# Side-chain chemistry of a minibinder against a Paenibacillus WG repeat protein

A surface of aromatic rings and leucines, bordered by charged side chains, asks a binder to bury nonpolar area without stranding polar groups away from water. The target that posed this problem was a WG containing repeat family protein from Paenibacillus, possibly a single domain of it.

Target sequence: MDETGNVVIPPQFSSVSPFSEGLAGVSIDGDKYGFINKLGEFVIPPQYYQVKDFSEGLAGFRFKTGGKWGYLNSLGEAVIRPKFQTVWAFVDGLAPVESKDRYGYIDRKGRYVLKNVFNTAHELKSGLGLVTYDGEWGYIDRYGHWVYKPNPG

Starting minibinder, 64 residues: DKRSRRMKDKMIVKFIPELLDKFGEKAHPFIYEFLREVNSNDLTIEQLRELQKKYREKAEKALQ

Backbone model:
């Protein structure tokens, strides 16, 4: 109930993602996504076609189907403007992203630590990023150095 | 085919974190040798499963 005694019935959520870092991506009536806090209150109003979970203070978002992905902060600000074909979560300060049909790793400011040269790239695990390059598996550390570099030929 | 390759990729993506979760950075030499064999051979799914078993056991013996 609000201060006037009226019952405040929040909109029915048609989709609710798990909470991550205190926020959950939700849509109203199958439309645009925003983020709610654990009290069910919108912190970021519905305005995105699709969002991903928050990780390390950033969440992937895009404005339309077939559109590019960017990252927003917990205030709803686009810290990294939409420009990637695919984005994944930040882990240990890096996120794998796809541009020009190749994956690379970016920092939280959207700057490449490893340029988009990989066929596939995976979120860091225990400081290592598992990738494919020219069809062969390898892995890099969080600083962009090869721990195991595949032999290209 | 693409379906078989996707399955093998998923197996590899799951296996590397398994070793790292269990042994930490001490797993690196075993992961390195595992990936070298994967890159050097066109393994069937069953051969990949056996390779994973081989390196899981080698790491367990050496590090536990």
């Amino acid at each position: 109930m609000d201060e006037t005694g009226n019952v405040v019935i929040p909109p029915q959520f048609s989709s609710v993602s798990p909470f991550s870092e205190g926020l959950a991506g939700v849509s109203i009536d199958g439309d645009k996504y925003g983020f709610i806090n654990k009290l069910g209150e919108f912190v970021i109003p519905p305005q995105y076609y699709q969002v991903k979970d928050f990780s390390e203070g950033l969440a992937g978002f895009r404005f339309k189907t077939g559109g590019k992905w960017g990252y927003l902060n917990s205030l709803g600000e686009a810290v990294i403007r939409p420009k990637f074909q695919t984005v994944w979560a930040f882990v240990d300060g890096l996120a794998p992203v796809e541009s020009k049909d190749r994956y690379g790793y970016i920092d939280r400011k959207g700057r490449y630590v490893l340029k988009n040269v990989f066929n596939t790239a995976h979120e860091l695990k225990s400081g290592l990023g598992l990738v494919t390059y020219d069809g062969e598996w390898g892995y890099i550390d969080r600083y962009g150095h090869w721990v195991y570099k595949p032999n290209p030929g | 085919d693409k379906r078989s390759r996707r399955m093998k990729d998923k197996m590899i993506v799951k296996f590397i974190p398994e070793l790292l979760d269990k042994f930490g950075e001490k797993a690196h030499p075993f992961i390195y040798e595992f990936l070298r064999e994967v890159n050097s051979n066109d393994l069937t799914i069953e051969q990949l499963r056996e390779l994973q078993k081989k390196y899981r056991e080698k790491a367990e013996k050496a590090l536990q």

All structures and outcomes described here were computed, and remain plausible but untested predictions.

The binder's first helix lay against target His122, Lys125, Ser126, Leu128, Leu130 and Trp137, and its second against target Leu128, Glu136, Trp137, Tyr139 and Tyr148. Each mutant was made from the template, the best design up to that point. All mutations were in the binder, and residues numbered above 64 belong to the target.

## The Leu130 strand and the Lys125 loop

I16W+D21K had far lower predicted affinity than the starting template. In helix 1, Ile16 had rested on target Leu130 and Asp21 had formed a salt bridge with target Lys125. The mutant had no reliable binding pose, perhaps because the indole crowded the strand or the two lysines repelled each other.

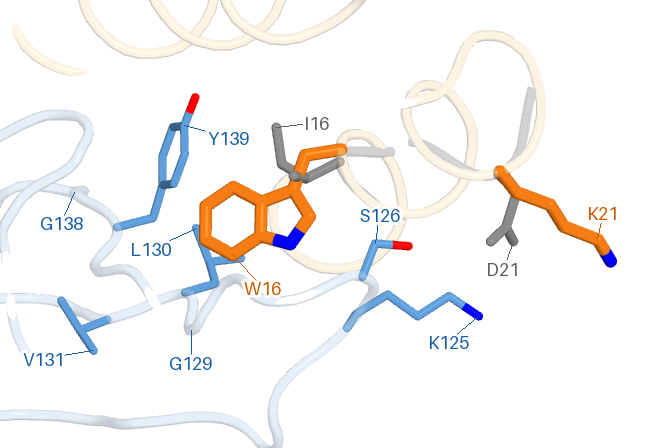
I16W+D21K overlaid on the template pose near target Lys125 and Leu130, with old side chains gray, new ones orange and target residues blue. The close-ups each come from a single predicted structure, whose polar contacts are dashed; the discussion ignores those that don't recur across predictions.

I16R+N39P was also far inferior by the score, and its placement was uncertain. Asn39 of helix 2 had touched target Glu136 and hydrogen-bonded to the Trp137 backbone. Proline lacks that side-chain amide, while arginine at 16 would bring charge against nonpolar Leu130; either could have been responsible.

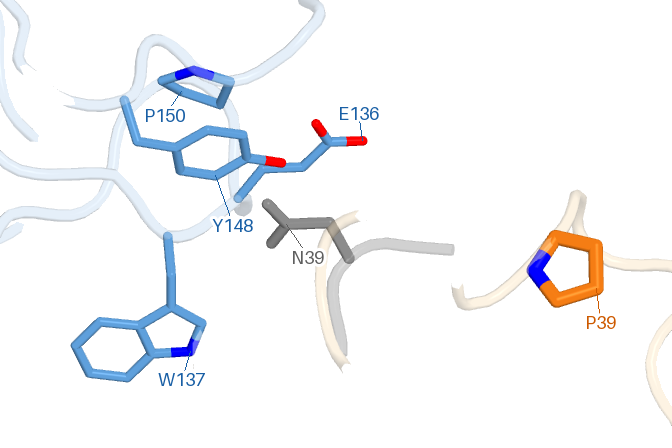
N39P superimposed on the template pose beside target Glu136 and Trp137.

L20K+L35K+R36Y underperformed in silico. Leu20 had covered target Ser126 and Leu128, Leu35 had sat among target Trp137, Tyr139 and Tyr148, and Arg36 had only grazed Tyr148. No dependable pose emerged, but lysines were plausibly poor substitutes for leucines on these largely nonpolar patches.

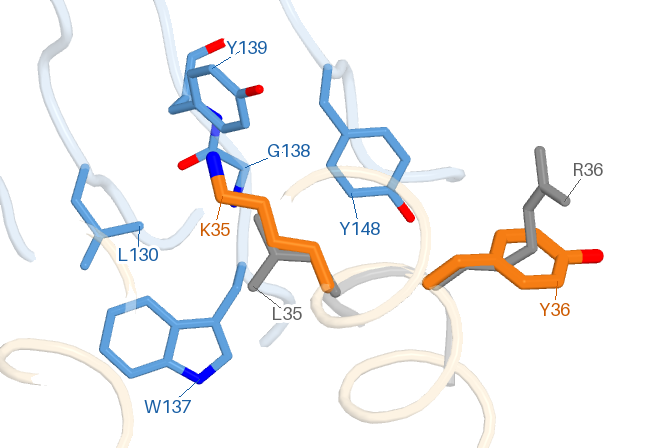
L35K+R36Y laid over the template pose, with target Trp137, Tyr139 and Tyr148.

Predicted affinity was lower for P17L+D21P. Both original residues had contacted target Lys125, and their replacements could not be placed with confidence. Removing the carboxylate and moving proline one turn along helix 1 may each have disturbed the fit to this loop.

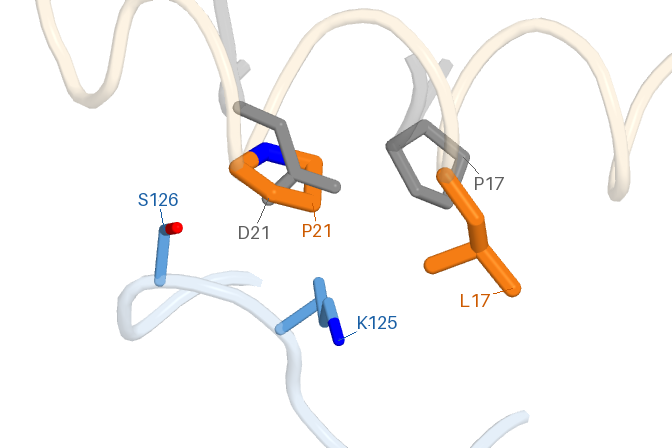
P17L+D21P near target Lys125 and Ser126.

## The aromatic patch and its neighbours

I16H+Y32F+L35F underperformed by a wide margin in silico. The template had set Ile16 on target Leu130, Tyr32 on target Tyr148 and Leu35 among the aromatic rings. With the new pose unresolved, a polar imidazole at 16 or extra bulk at 35 was a possible cause, and the effect of Y32F could not be separated.

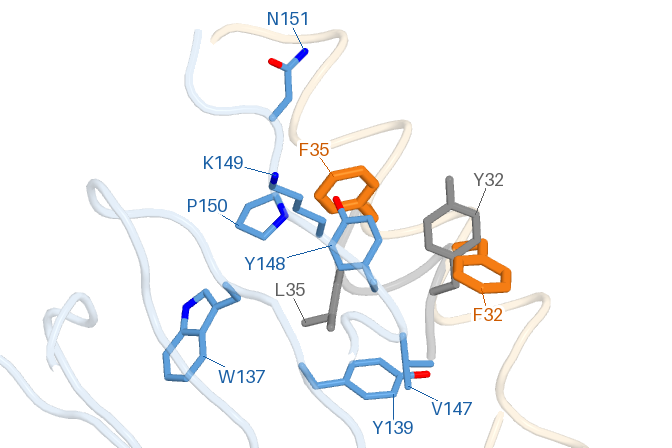
Y32F+L35F overlaid on the template pose against target Trp137, Tyr139 and Tyr148.

For I12A+L35R, predicted affinity was far lower. Ile12 and Leu35 had approached target Trp137 from helices 1 and 2 respectively. The mutant gave no trustworthy complex; alanine probably left the indole less covered, and arginine would have put charge in a hydrophobic contact.

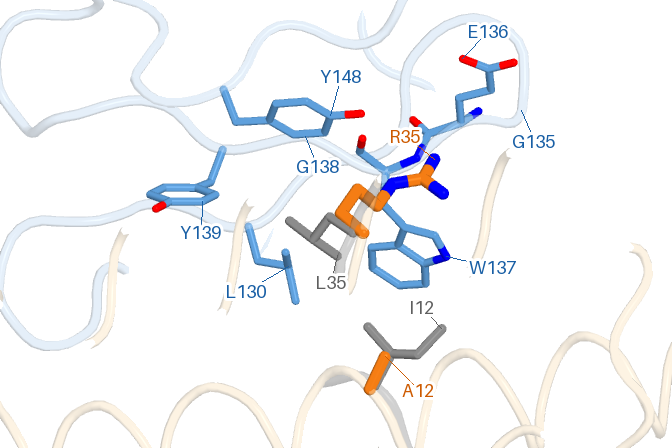
I12A+L35R placed on the template pose around target Trp137 and Tyr139.

I12E+P17R+L20F proved far inferior by the score. The old contacts, with target Trp137, Lys125 and the Ser126 and Leu128 pair respectively, gave way to an uncertain pose. A carboxylate against the indole, arginine beside lysine and a larger ring at the loop were all possible liabilities.

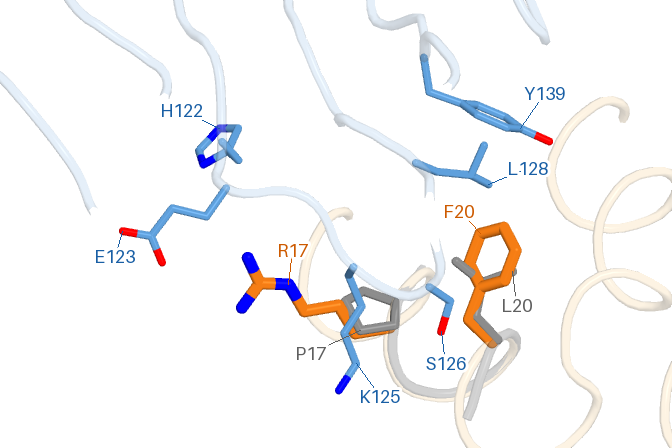
P17R+L20F superimposed on the template pose by target Lys125, Ser126 and Leu128.

D21N+R36N had lower predicted affinity, with no well-defined binding mode. Asparagine kept the shape of Asp21 but not the charge that paired with target Lys125. Since Arg36 had only brushed target Tyr148, the lost salt bridge was the more obvious suspect, though it was not isolated.

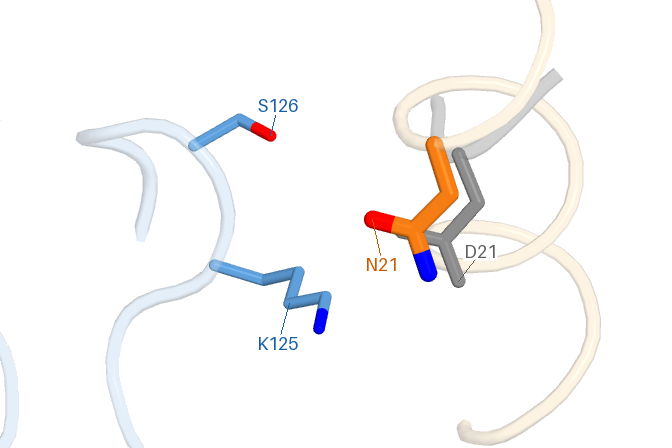
D21N beside target Lys125 and Ser126.

I16H alone underperformed severely in silico. The contact of Ile16 with target Leu130 was replaced by no credible pose, suggesting that a flat, polar ring could not stand in for a branched hydrocarbon there. This mutation may have sufficed to explain the result for I16H+Y32F+L35F.

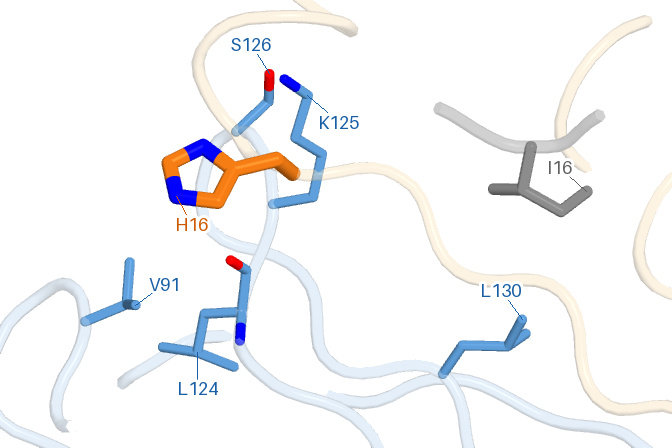
I16H laid over the template pose near target Leu124, Lys125 and Leu130.

## The interface margins and the supporting helices

F23Y+H28L+Q47E was far inferior by the score and could not be positioned reliably. His28 of helix 2 had leaned on target Leu128, whereas Phe23 in helix 1 and Gln47 in helix 3 had made no lasting target contact. The contacts did not explain the loss, which may have involved the binder's own fold.

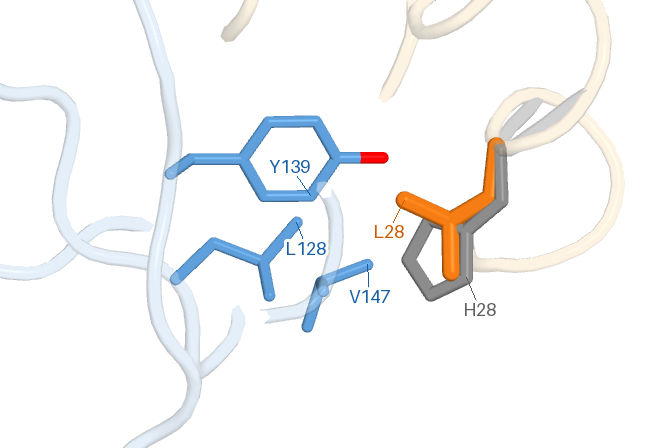
H28L overlaid on the template pose near target Leu128, Tyr139 and Val147.

E60K lowered predicted affinity and left the pose in doubt. Glu60 lay in helix 3 without a consistent target partner, so interface contacts offered no explanation for the cost of reversing its charge.

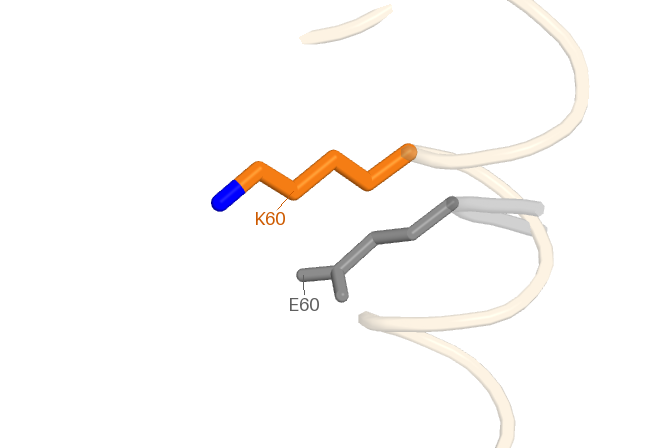
E60K, with no target residue near enough to be drawn.

D9F+I12Y+H28Y strongly underperformed in silico. Asp9 and Ile12 had lain against target Trp137, and His28 against target Leu128. No convincing arrangement was found for the new rings, which may have been too large for the space between helices and target.

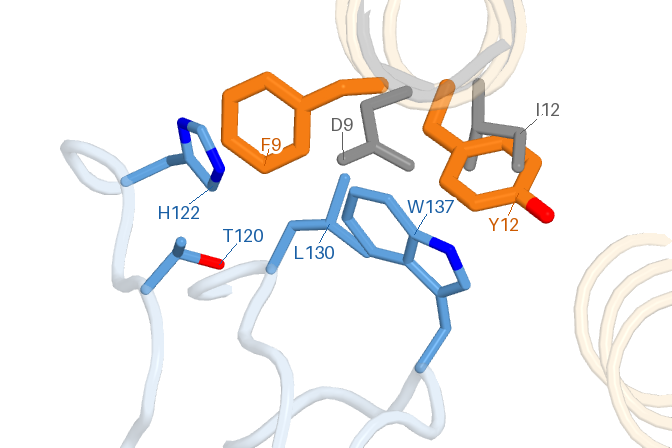
D9F+I12Y placed on the template pose by target His122 and Trp137.

V38Y was inferior by the score. Val38 of helix 2 had made only glancing contact with target Trp137, and the mutant's pose was unsettled. Tyrosine may have crowded that edge or disturbed packing within the binder.

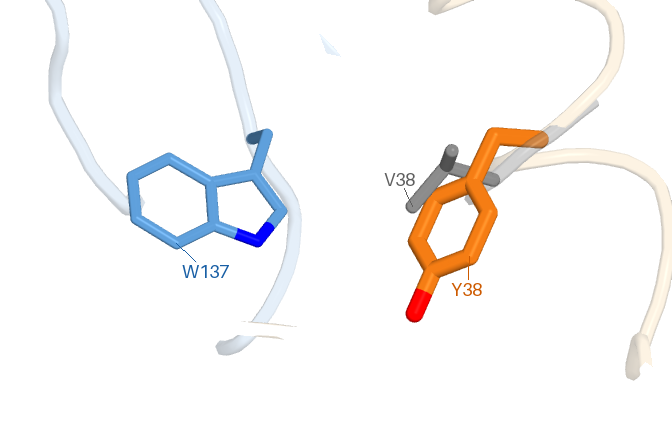
V38Y next to target Trp137.

## The surface around Leu128, Tyr139 and Tyr148

L20Q+H28L had higher predicted affinity and became the template. Where Leu20 had covered target Ser126 and Leu128, Gln20 lay against Lys125 and hydrogen-bonded to Tyr139. Leu28 kept the histidine's contact with target Leu128 and also reached Tyr139, plausibly a better nonpolar match. Elsewhere, binder Arg5 gained a hydrogen bond to the target Gly135 backbone, and Arg36 gained a backbone hydrogen bond with target Tyr148. Neither mutation was isolated, but the result suggested that the loss with F23Y+H28L+Q47E had depended on the residues accompanying Leu28.

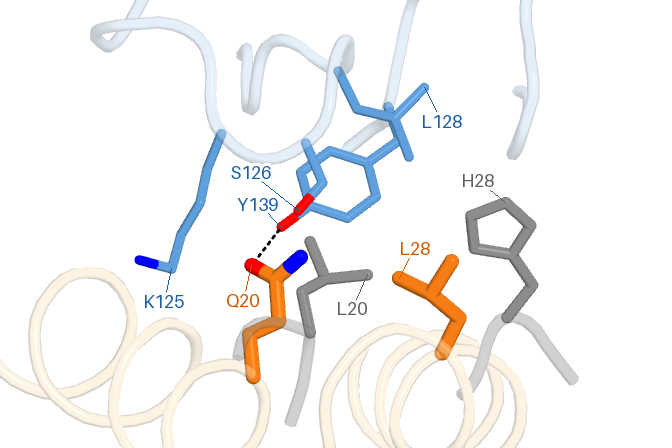
L20Q+H28L with target Lys125, Ser126, Leu128 and Tyr139.

Y32F outperformed this template in silico and was carried forward. Tyr32 had contacted target Val147 and Tyr148; Phe32 retained both and added Tyr139, which binder Leu35 also touched again. Removing the hydroxyl probably let the ring settle against the aromatic patch without the cost of burying a polar group.

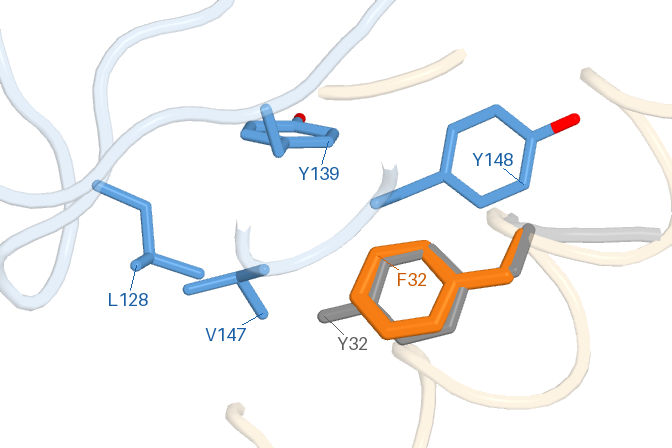
Y32F among target Leu128, Tyr139, Val147 and Tyr148.

## From Trp137 across to the Lys125 loop

R5K+Q20L left predicted affinity essentially unchanged, and the template was retained. Lys5 lost the arginine's hydrogen bond to target Gly135. Leu20 stayed against target Lys125 but could not hydrogen-bond to Tyr139, which binder Ile31 now contacted. Either these bonds contributed little or the added packing offset their loss.

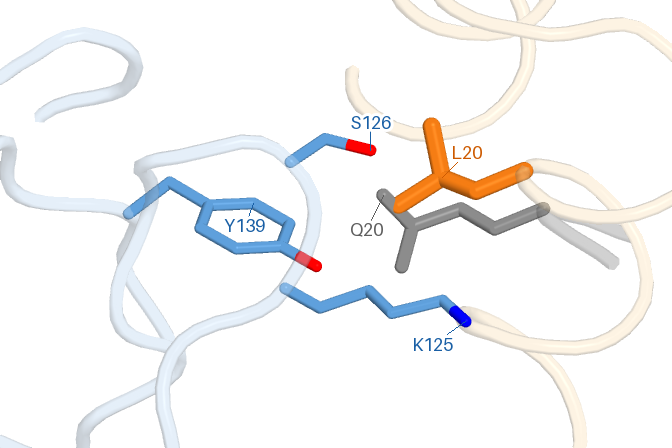
Q20L near target Lys125, Ser126 and Tyr139.

D9H+L28F+N39E was far inferior by the score, without a secure pose. Asp9 had touched target Trp137, Leu28 had met target Leu128, and Asn39 had rested on target Glu136 and Trp137 while bonding to the latter's backbone. Glutamate lacks the amide donor and might have repelled Glu136, although either new ring could also have fitted poorly.

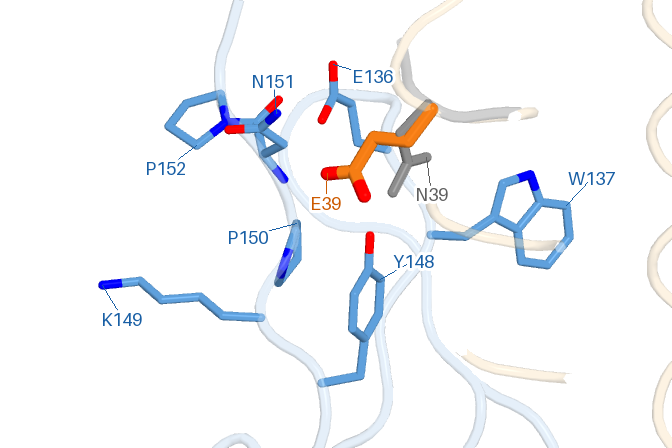
N39E superimposed on the template pose near target Glu136, Trp137 and Tyr148.

I16H, repeated on the current template, again gave far lower predicted affinity. As before, exchanging the isoleucine on target Leu130 left the complex ill-defined. The gains made elsewhere apparently did not relax the preference for an aliphatic side chain here.

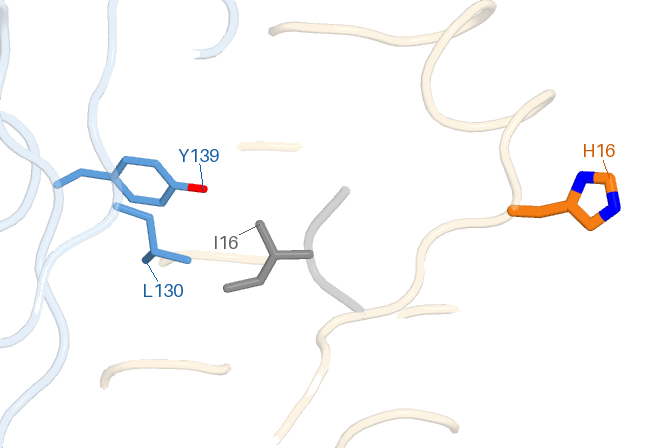
I16H laid over the template pose beside target Leu130 and Tyr139.

P17N+Q20L+E25I was superior by the score and became the template. Asn17 settled against target Lys125, which Pro17 had by then only skimmed. Leu20 kept its Lys125 contact while giving up the hydrogen bond to target Tyr139, and Ile25 of helix 2 scarcely reached target Ser126, like the glutamate before it. Removing proline may have regularized helix 1, but no mutation could be credited individually, and the earlier combinations containing P17L or P17R had underperformed.

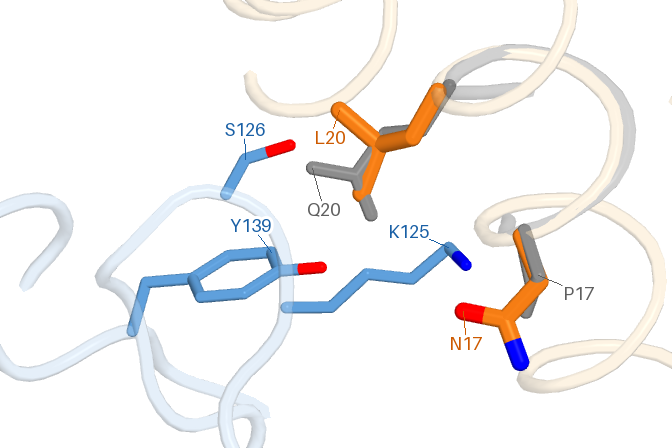
P17N+Q20L with target Lys125, Ser126 and Tyr139.

## The whole interface

That last mutant was the best design overall, far superior to the start by the score and with a confidently predicted interface. It differed from the start by P17N+E25I+H28L+Y32F, position 20 having returned to leucine.

Final sequence: DKRSRRMKDKMIVKFINELLDKFGIKALPFIFEFLREVNSNDLTIEQLRELQKKYREKAEKALQ

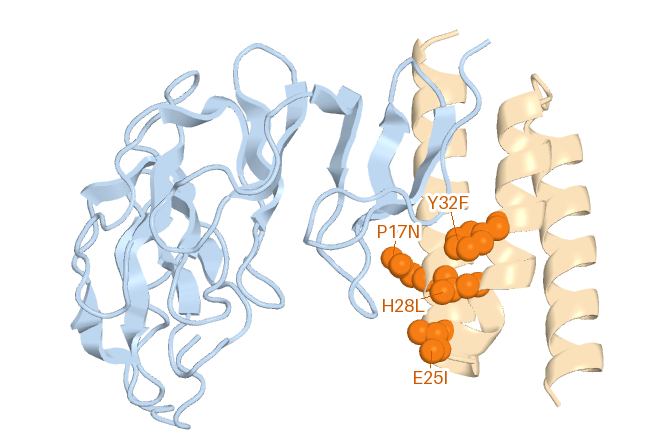
The final complex, with the target pale blue, the binder pale orange and side chains that differ from the start as orange spheres.

The predictions favored a centre of medium-sized aliphatic binder residues: Ile12 and Val13 on target Trp137, Ile16 on Leu130 and Tyr139, Leu28 on Leu128, and Leu35 among Trp137, Tyr139 and Tyr148. Single mutations gave the clearest evidence, favoring isoleucine over histidine at 16 and phenylalanine over tyrosine at 32.

At the rim, the favored design kept Asp9 against target Trp137, a carboxylate at 21 to pair with target Lys125, and an amide at 39 to bond with the Trp137 backbone. Asn17 also lay against Lys125, and position 20 accepted leucine or glutamine. Mostly on the evidence of combined mutations, the predictions disfavored charge at 12, 16 or 35, larger aromatic rings at 9, 12, 16, 28, 35 or 38, and replacement of Asp21 or Asn39.